A phenylalanine projects from a helix of the target, a plasmid stabilization system protein from Cyanophyceae, offering a binder an aromatic surface. The site around it mixes hydrophobic and charged helical residues with a short stretch of strand. The binder is a nanobody of 116 residues. All structures and binding outcomes here are computed, not measured.

Target sequence: MGTYSFSDAALADLETISVSLSEINPDLAIRFFEKVRDKCRQFAQFPNMGKNYSHIKTNLRGLIVENHIIFYFPRPDGIDIVRIINGYRDLESLNI

Starting nanobody: EVQLVESGGGLVQAGGSLGLSCSASGLTLGGFFSGWYRQAPGKQREFVARIYRLGGIIYADTVKGRFTISRDNAKNTVYLQMNSLKPEDTAVYYCSSLDYGLQEYWGQGTLVTVSS

The predicted pose of the binder on its target:
């Protein structure tokens, strides 16, 4: 079974998203995390399944949960999540 | 094996104070977040407070100004200080935590009874 990890930057992104969602309804934040976890488990089994974002950074891939892109690097045995970004932002200006 | 254990529950008079603690084994409570929920008899479980890895804190509106969540990373323990308690605060209080993989864990609960 594939594995996944979150970088410190990705965890900071998740905290920001969770605080924003929890201001609306704390249950929204929990439901978002469940979707993120389920997708990360899925993509850890098939690391090359995500969209290619190599134009931003070599070997970078992404998967979508709701309005957010989860950026990751594939490994032979899973994925390493590096950022979780609102999909409406200018992605080429991001520091990944 | 992951275990979350709440302690500090009991009977307290309205207007009083009570401190709850949640200790963990098999996981680090400072993972992604830790928090408290409560459930009164016959009611849905409701959010009380949450503390995040980076120090963000969220309270339910019903407890703001009366409850304080904190943590001690050296002791792997999360605390809920409850002041100005009301009979409506009577519930079983549950500790919860998300680890770095976003896996959710729950304790068994500790009963808080606030008498009028």
């Amino acid at each position: 079974m594939g594995t996944y990890s979150f970088s410190d930057a990705a965890l900071a992104d998740l905290e920001t998203i969770s605080v924003s969602l929890s201001e609306i309804n704390p249950d929204l934040a929990i439901r978002f995390f469940e979707k993120v976890r389920d997708k990360c488990r899925q993509f850890a089994q098939f690391p090359n399944m995500g969209k290619n974002y190599s134009h931003i950074k070599t070997n970078l891939r992404g998967l979508i949960v709701e309005n957010h892109i989860i950026f990751y690097f594939p490994r032979p045995d899973g994925i390493d999540i590096v950022r979780i970004i609102n999909g409406y932002r200018d992605l080429e200006s991001l520091n990944i | 094996e992951v275990q979350l254990v709440e302690s500090g529950g009991g009977l307290v008079q309205a207007g009083g104070s009570l401190g709850l603690s949640c200790s963990a084994s098999g996981l680090t409570l400072g993972g992604f977040f830790s928090g408290w929920y409560r459930q009164a008899p016959g009611k849905q479980r409701e959010f009380v407070a949450r503390i995040y890895r980076l120090g963000g804190i969220i309270y339910a509106d019903t407890v703001k100004g009366r409850f304080t969540i904190s943590r001690d990373n050296a002791k792997n323990t999360v605390y809920l200080q409850m002041n100005s308690l009301k009979p409506e605060d009577t519930a079983v209080y549950y500790c919860s935590s998300l680890d770095y993989g976003l896996q959710e864990y729950w304790g068994q609960g500790t009963l808080v009874t606030v008498s009028s």

Numbering runs sequentially along each chain and follows no antibody scheme. That phenylalanine is target Phe33, and the starting binder happens to have a Phe33 of its own. Initially, the binder's CDR1 loop lies against target Leu14, Glu15, Ile30 and Phe33. CDR2 follows the helix from target Asp8 to Ser22, while CDR3 reaches both the strand and target Arg37. Each trial makes one or more swaps in the running best and is compared with it.

## Trial 1: L54E

Is the L54E variant, altered in CDR2, predicted to be the better binder? No, it is comparable. Binder Leu54 rests against target Ala12 and Glu15, and its backbone hydrogen-bonds to Glu15. Glutamate loses the Ala12 contact but keeps the backbone bond, and placing like charges together has no evident cost. The running best stays.

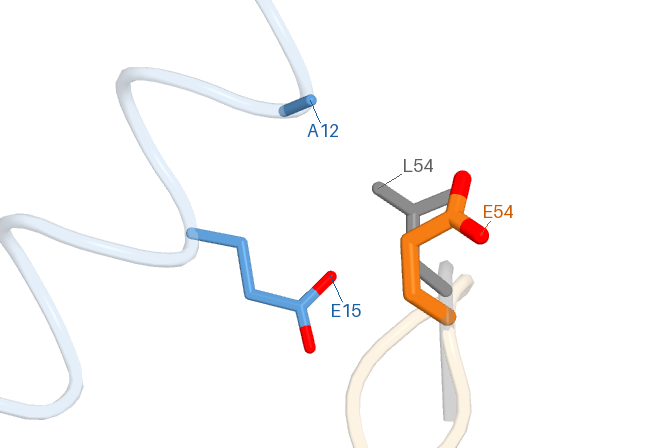
L54E beside target Ala12 and Glu15, with the old side chain gray, the new one orange and target residues blue. Each close-up shows one of several predicted models, with close polar atoms joined by dashes; the description keeps to bonds found in a majority of the models.

## Trial 2: G101A

Is the CDR3 swap G101A worth pursuing? Not for binding, which is predicted to be unchanged. Alanine keeps glycine's backbone hydrogen bond to target Tyr4 and adds packing against that residue, while binder Phe32 gains contact with target Leu11. The extra methyl group may bury too little surface to matter, and the swap is dropped.

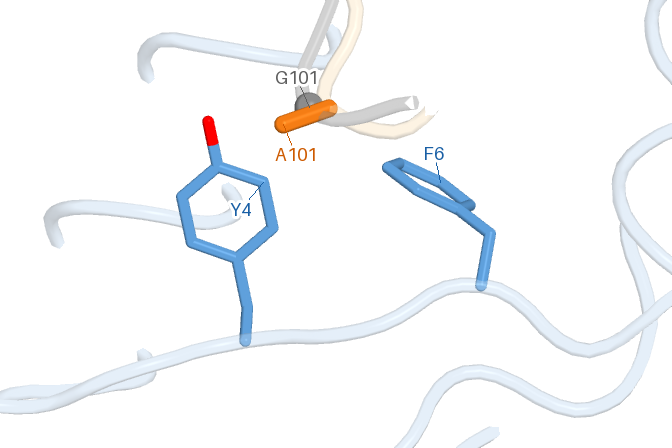
G101A with target Tyr4 and Phe6.

## Trial 3: G56R

Does G56R in CDR2 compromise binding relative to the running best? No, it is predicted to match it. Arginine retains the backbone bond to target Glu15 and lies along Glu15 and Val19. Binder Leu54, however, loses its hold on Glu15, so gain and loss may cancel. Glycine stays.

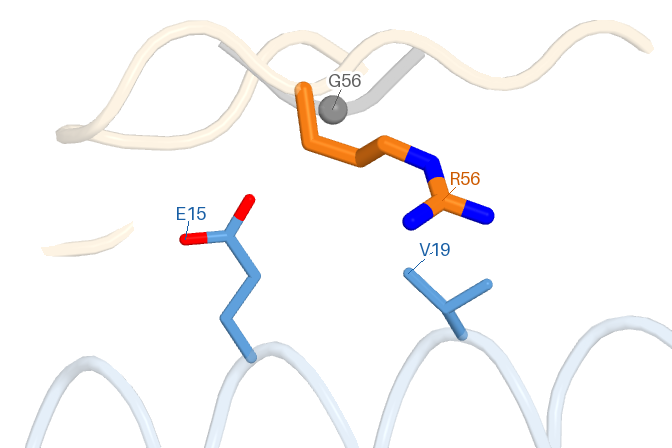
G56R with target Glu15 and Val19.

## Trial 4: R53V

Does R53V in CDR2 disrupt association with the target? No, modelled association is unaffected. Binder Arg53 forms a salt bridge with target Asp8 and touches Leu11, whereas valine makes no lasting contact. The bridge seems to contribute little, as is common when water competes for the charges. The swap is not kept.

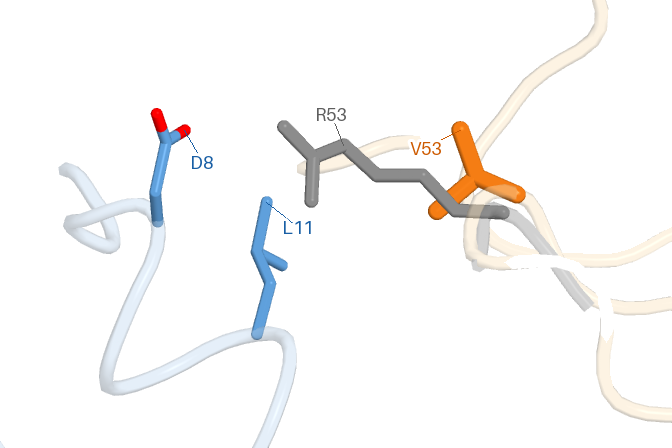
R53V with target Asp8 and Leu11.

## Trial 5: L54A

Is L54A predicted to give the better binder? No, the two are comparable. Alanine gives up leucine's contact with target Ala12 and only grazes Glu15, and the backbone bonds from binder positions 54 and 56 to Glu15 disappear. Binder Phe32 picks up target Leu11, which might compensate. Leucine stays, though it appears dispensable here.

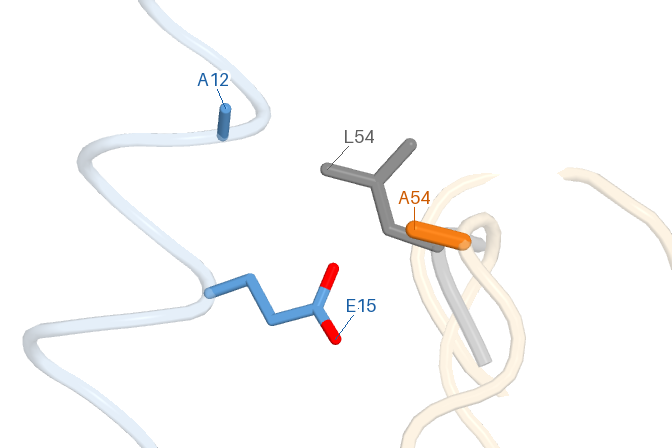
L54A with target Ala12 and Glu15.

## Trial 6: R53D

Is the charge reversal R53D worth pursuing? Not for binding, where the prediction is unchanged. Aspartate loses the bridge to target Asp8 and the contact with Leu11, which binder Phe32 now touches. Taken with the valine result, this suggests that charge at binder position 53 matters little. The starting design remains the running best.

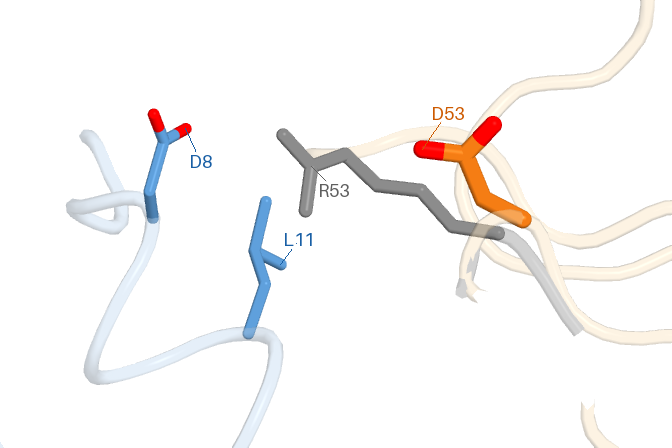
R53D with target Asp8 and Leu11.

## Trial 7: F33V

Does F33V in the binder's CDR1 compromise binding? No, it is a predicted improvement and becomes the running best. The original ring lies against target Ile30 and Phe33, while valine touches only Phe33. The pose shifts: binder Phe47 and Arg50 reach target Ile30, and binder Tyr52 reaches target Phe33, although binder Phe32 loses target Leu14, Glu15 and Phe33. A smaller side chain plausibly lets its neighbours settle onto the hydrophobic patch.

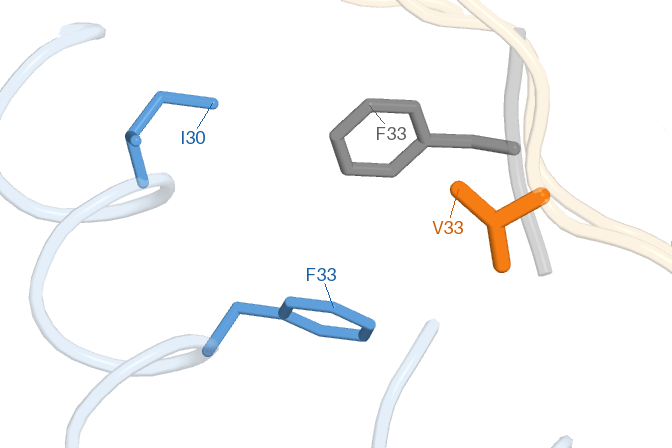
Binder F33V with target Ile30 and Phe33.

## Trial 8: Y52F

Does Y52F in CDR2 disrupt association? No, modelled association is promoted, and the swap is carried forward. Phenylalanine keeps tyrosine's contacts with target Glu15, Ser18 and Phe33 and adds Val19. Binder Ile58 gains target Ser18, though it and binder Arg50 leave target Ile30. The tyrosine's initial hydrogen bond to Ser18 is already absent before this swap, so removing the hydroxyl may spare the cost of burying an unpaired polar group.

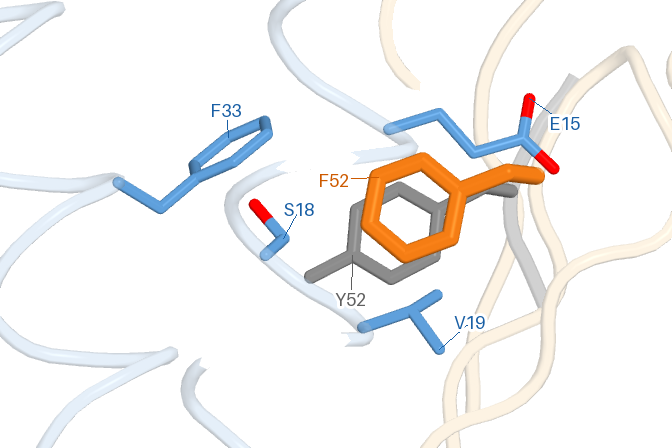
Y52F with target Glu15, Ser18, Val19 and Phe33.

## Trial 9: G55R

Is the CDR2 variant G55R predicted to bind better? No, it is comparable. Both residues hydrogen-bond to target Glu15 through the backbone, and the new positive charge finds no salt bridge. Binder Arg50 regains target Ile30 without evident benefit, so glycine stays.

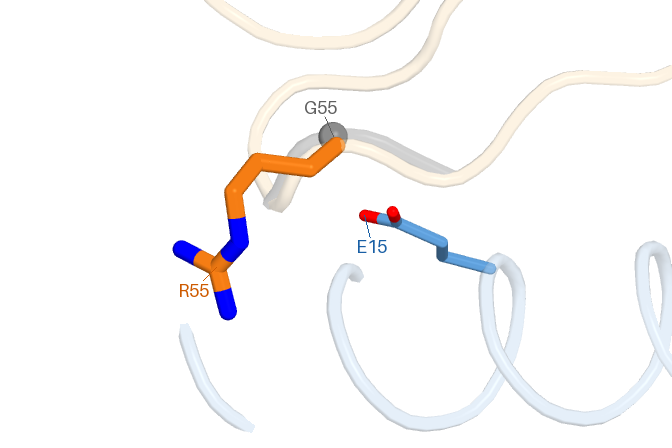
G55R with target Glu15.

## Trial 10: Y100S and G101N

Are Y100S and G101N, made together in CDR3, worth pursuing? Yes, the pair is predicted to bind better and joins the running best. Binder Tyr100 has a backbone bond with target Phe6, a hydrogen bond to Asp8 and packing against Leu11, whereas serine merely brushes Phe6 and Leu11. Asparagine rests on target Ser5, where glycine only skims Tyr4 and Ser5, and binder Arg50 regains target Ile30. These contacts do not readily explain the gain, and neither swap can be credited alone.

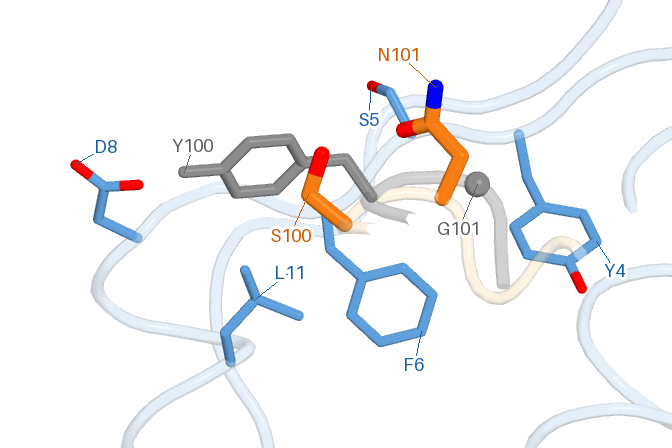
Y100S and G101N with target Tyr4, Ser5, Phe6, Asp8 and Leu11.

## Trial 11: N101T

Does N101T compromise binding relative to the running best? No, the prediction matches it. Threonine sits against target Ser5 as asparagine does, and binder Ser100 forms a backbone bond with target Phe6. Either small polar residue seems to suit this strand, and asparagine is retained.

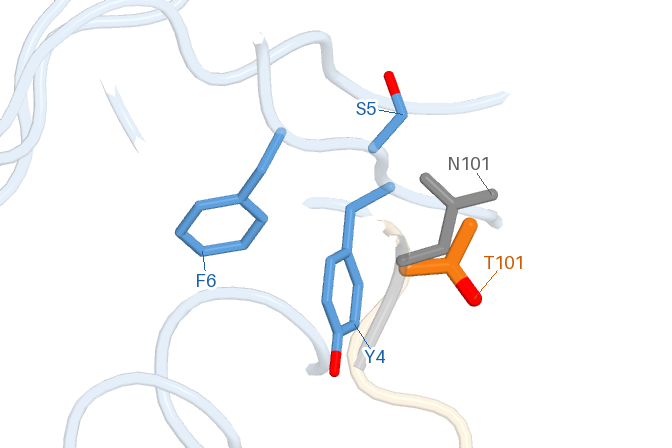
N101T with target Tyr4, Ser5 and Phe6.

## Trial 12: L54R

Does L54R disrupt association with the target? No, computed association is unaffected. Arginine preserves leucine's contacts and adds a salt bridge to target Glu15, plus hydrogen bonds to target Thr16 and the Ala12 backbone. The cost of desolvating and ordering a long, charged side chain may offset these additions. Leucine stays.

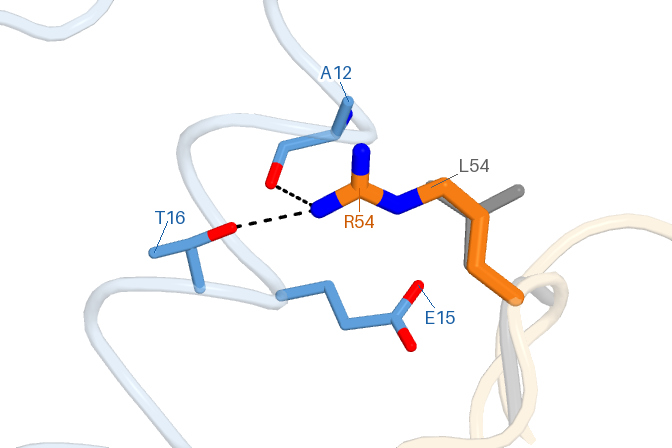
L54R with target Ala12, Glu15 and Thr16.

## Trial 13: G56N and N101S

Is the variant with G56N and N101S predicted to be the better binder? No, it is comparable, and neither swap is kept. Binder Asn56 replaces glycine's backbone bond to target Glu15 with a side-chain bond and touches Val19. Binder Ser101 trades target Ser5 for packing and a backbone bond with Tyr4. Elsewhere, contacts are exchanged, apparently evenly, with binder Phe47, for example, moving from target Ile30 to Pro26.

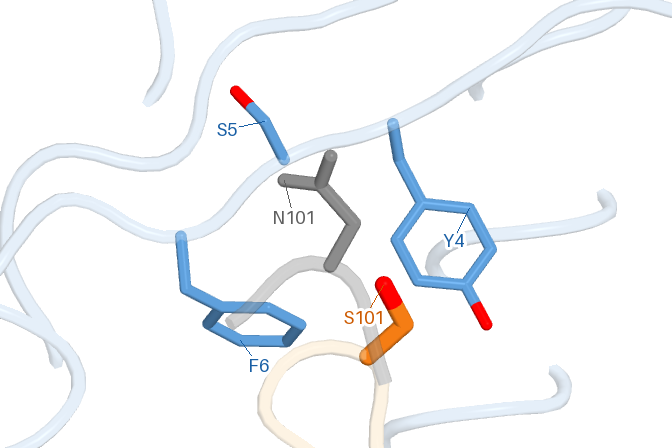
N101S with target Tyr4, Ser5 and Phe6.

## Trial 14: V33I

Is V33I worth pursuing? Not for binding, which is predicted to stay level. Isoleucine reaches target Phe33 more fully than valine now does. Binder Arg53 gains target Leu11 and binder Leu102 gains target Phe33, but binder Phe32 loses target Leu11, Leu14 and Phe33. Packing seems simply to be redistributed, and valine stays.

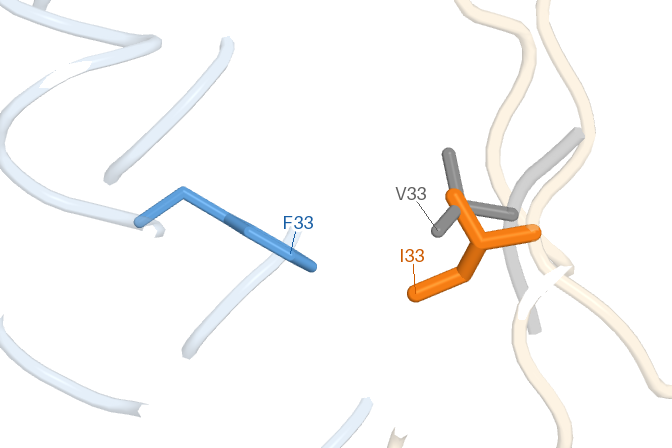
Binder V33I with target Phe33.

## Trial 15: I57T and E104D

Do I57T in CDR2 and E104D in CDR3 compromise binding? Yes, predicted binding is worse, and both are discarded. Binder position 57 hardly meets target Val19 in either form, and aspartate keeps glutamate's salt bridge to target Arg37. Binder Arg53 gains packing on target Asp8, but binder Arg50, Phe52 and Ile58 lose target Ile30, Val19 and Ser18, respectively. Looser CDR2 packing may be responsible, though the effects of the swaps cannot be separated.

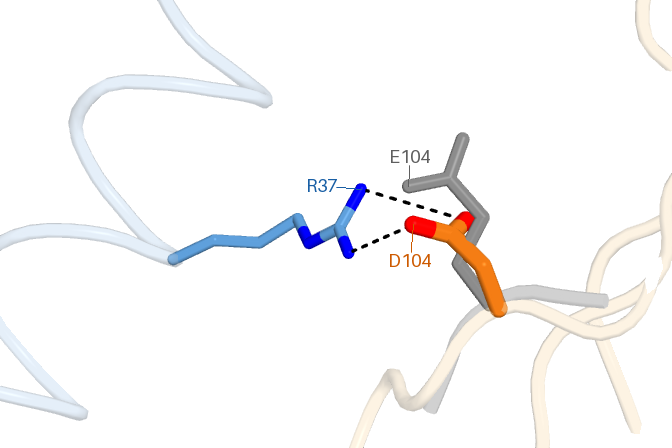
E104D with target Arg37.

## Trial 16: F52W

Does F52W disrupt association? Yes, modelled association is severely disrupted, so phenylalanine stays. Tryptophan still meets target Glu15, Ser18 and Phe33 but loses Val19. Binder Arg50 leaves target Phe33, while binder Leu102 gains target Leu14. These changes look modest for so large a drop, but the bulkier indole may fit poorly between the helices and, like tyrosine, brings a polar group.

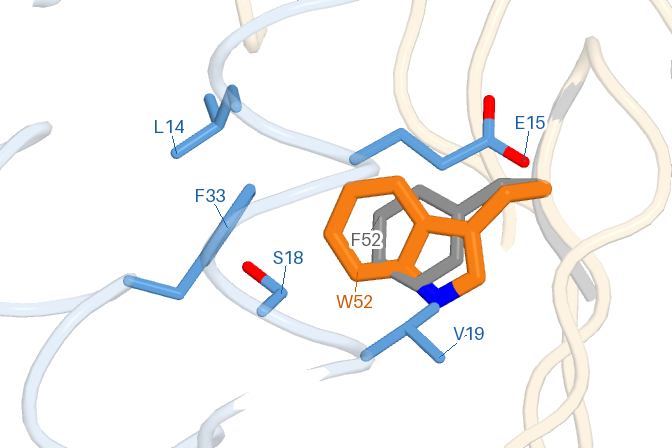
F52W with target Leu14, Glu15, Ser18, Val19 and Phe33.

## Trial 17: L54K

Is the L54K variant predicted to be the better binder? No, it is predicted worse and is set aside. Lysine keeps the contact with target Ala12 and the backbone bond to Glu15, but neither packs against Glu15 nor forms a salt bridge with it. Binder Leu98 also loses target Arg37. Since alanine gives up more at this position without penalty, albeit in an earlier design, the local contacts do not explain the decline.

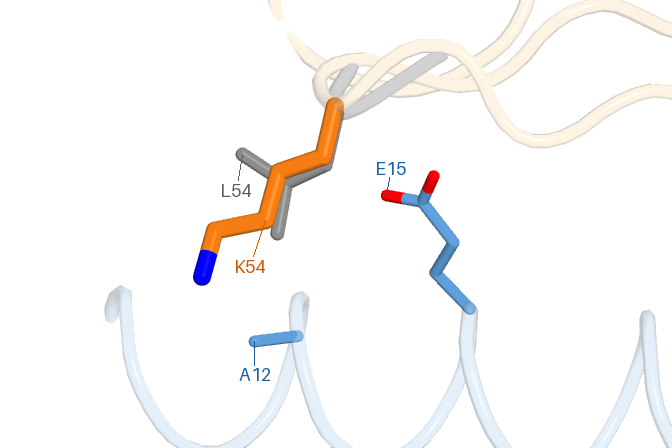
L54K with target Ala12 and Glu15.

## Trial 18: G56N

Is G56N worth pursuing on its own? Not for binding, as the prediction is unchanged. Asparagine again bonds to target Glu15 in place of glycine's backbone and touches Val19, while binder Gly55 loses its bond to Glu15. Binder Phe47 moves from target Ile30 to Pro26, and binder Arg50 from target Phe33 to Ser22. The exchanges appear to balance, and glycine stays.

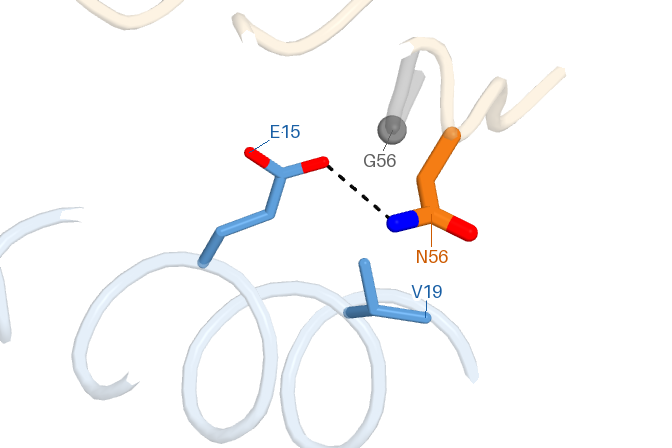
G56N with target Glu15 and Val19.

## What the predictions favor

The overall best design is: EVQLVESGGGLVQAGGSLGLSCSASGLTLGGFVSGWYRQAPGKQREFVARIFRLGGIIYADTVKGRFTISRDNAKNTVYLQMNSLKPEDTAVYYCSSLDSNLQEYWGQGTLVTVSS

It carries F33V, Y52F, Y100S and G101N. It is predicted to bind far better than the starting nanobody, and its interface is modelled with confidence.

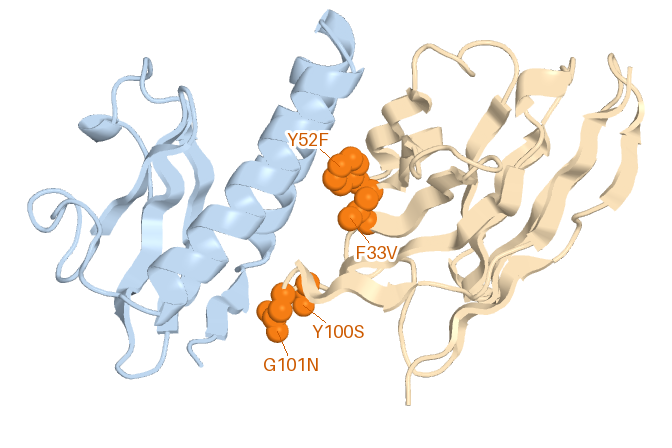
The final complex, with the target pale blue, the binder pale orange and the side chains that differ from the start as orange spheres.

The predictions favor a well-fitted hydrophobic cover around target Phe33, supplied by binder Phe32, Phe52, Leu98 and the long side chain of Arg50, with binder Phe47 on target Ile30. Phenylalanine is the best of the rings tried at binder position 52, while position 33 favors a smaller, branched residue, valine or isoleucine.

Around this core, the binder backbone at positions 54 to 56 hydrogen-bonds to target Glu15, and binder Ile58 lies along the same helix. Binder Leu102 spans target Tyr4, Phe6 and Arg37, and binder Arg50 and Glu104 form salt bridges with target Glu34 and Arg37, respectively, although no trial removes these charges to test their worth. Beside the strand, small polar residues at binder positions 100 and 101 are favored as a pair.

The predictions argue against tryptophan at binder position 52 above all, and also against lysine at 54 and the combination of I57T with E104D. Changing or adding charge at binder positions 53 to 56 brings no predicted gain, so the fit around the target's hydrophobic patch deserves attention first.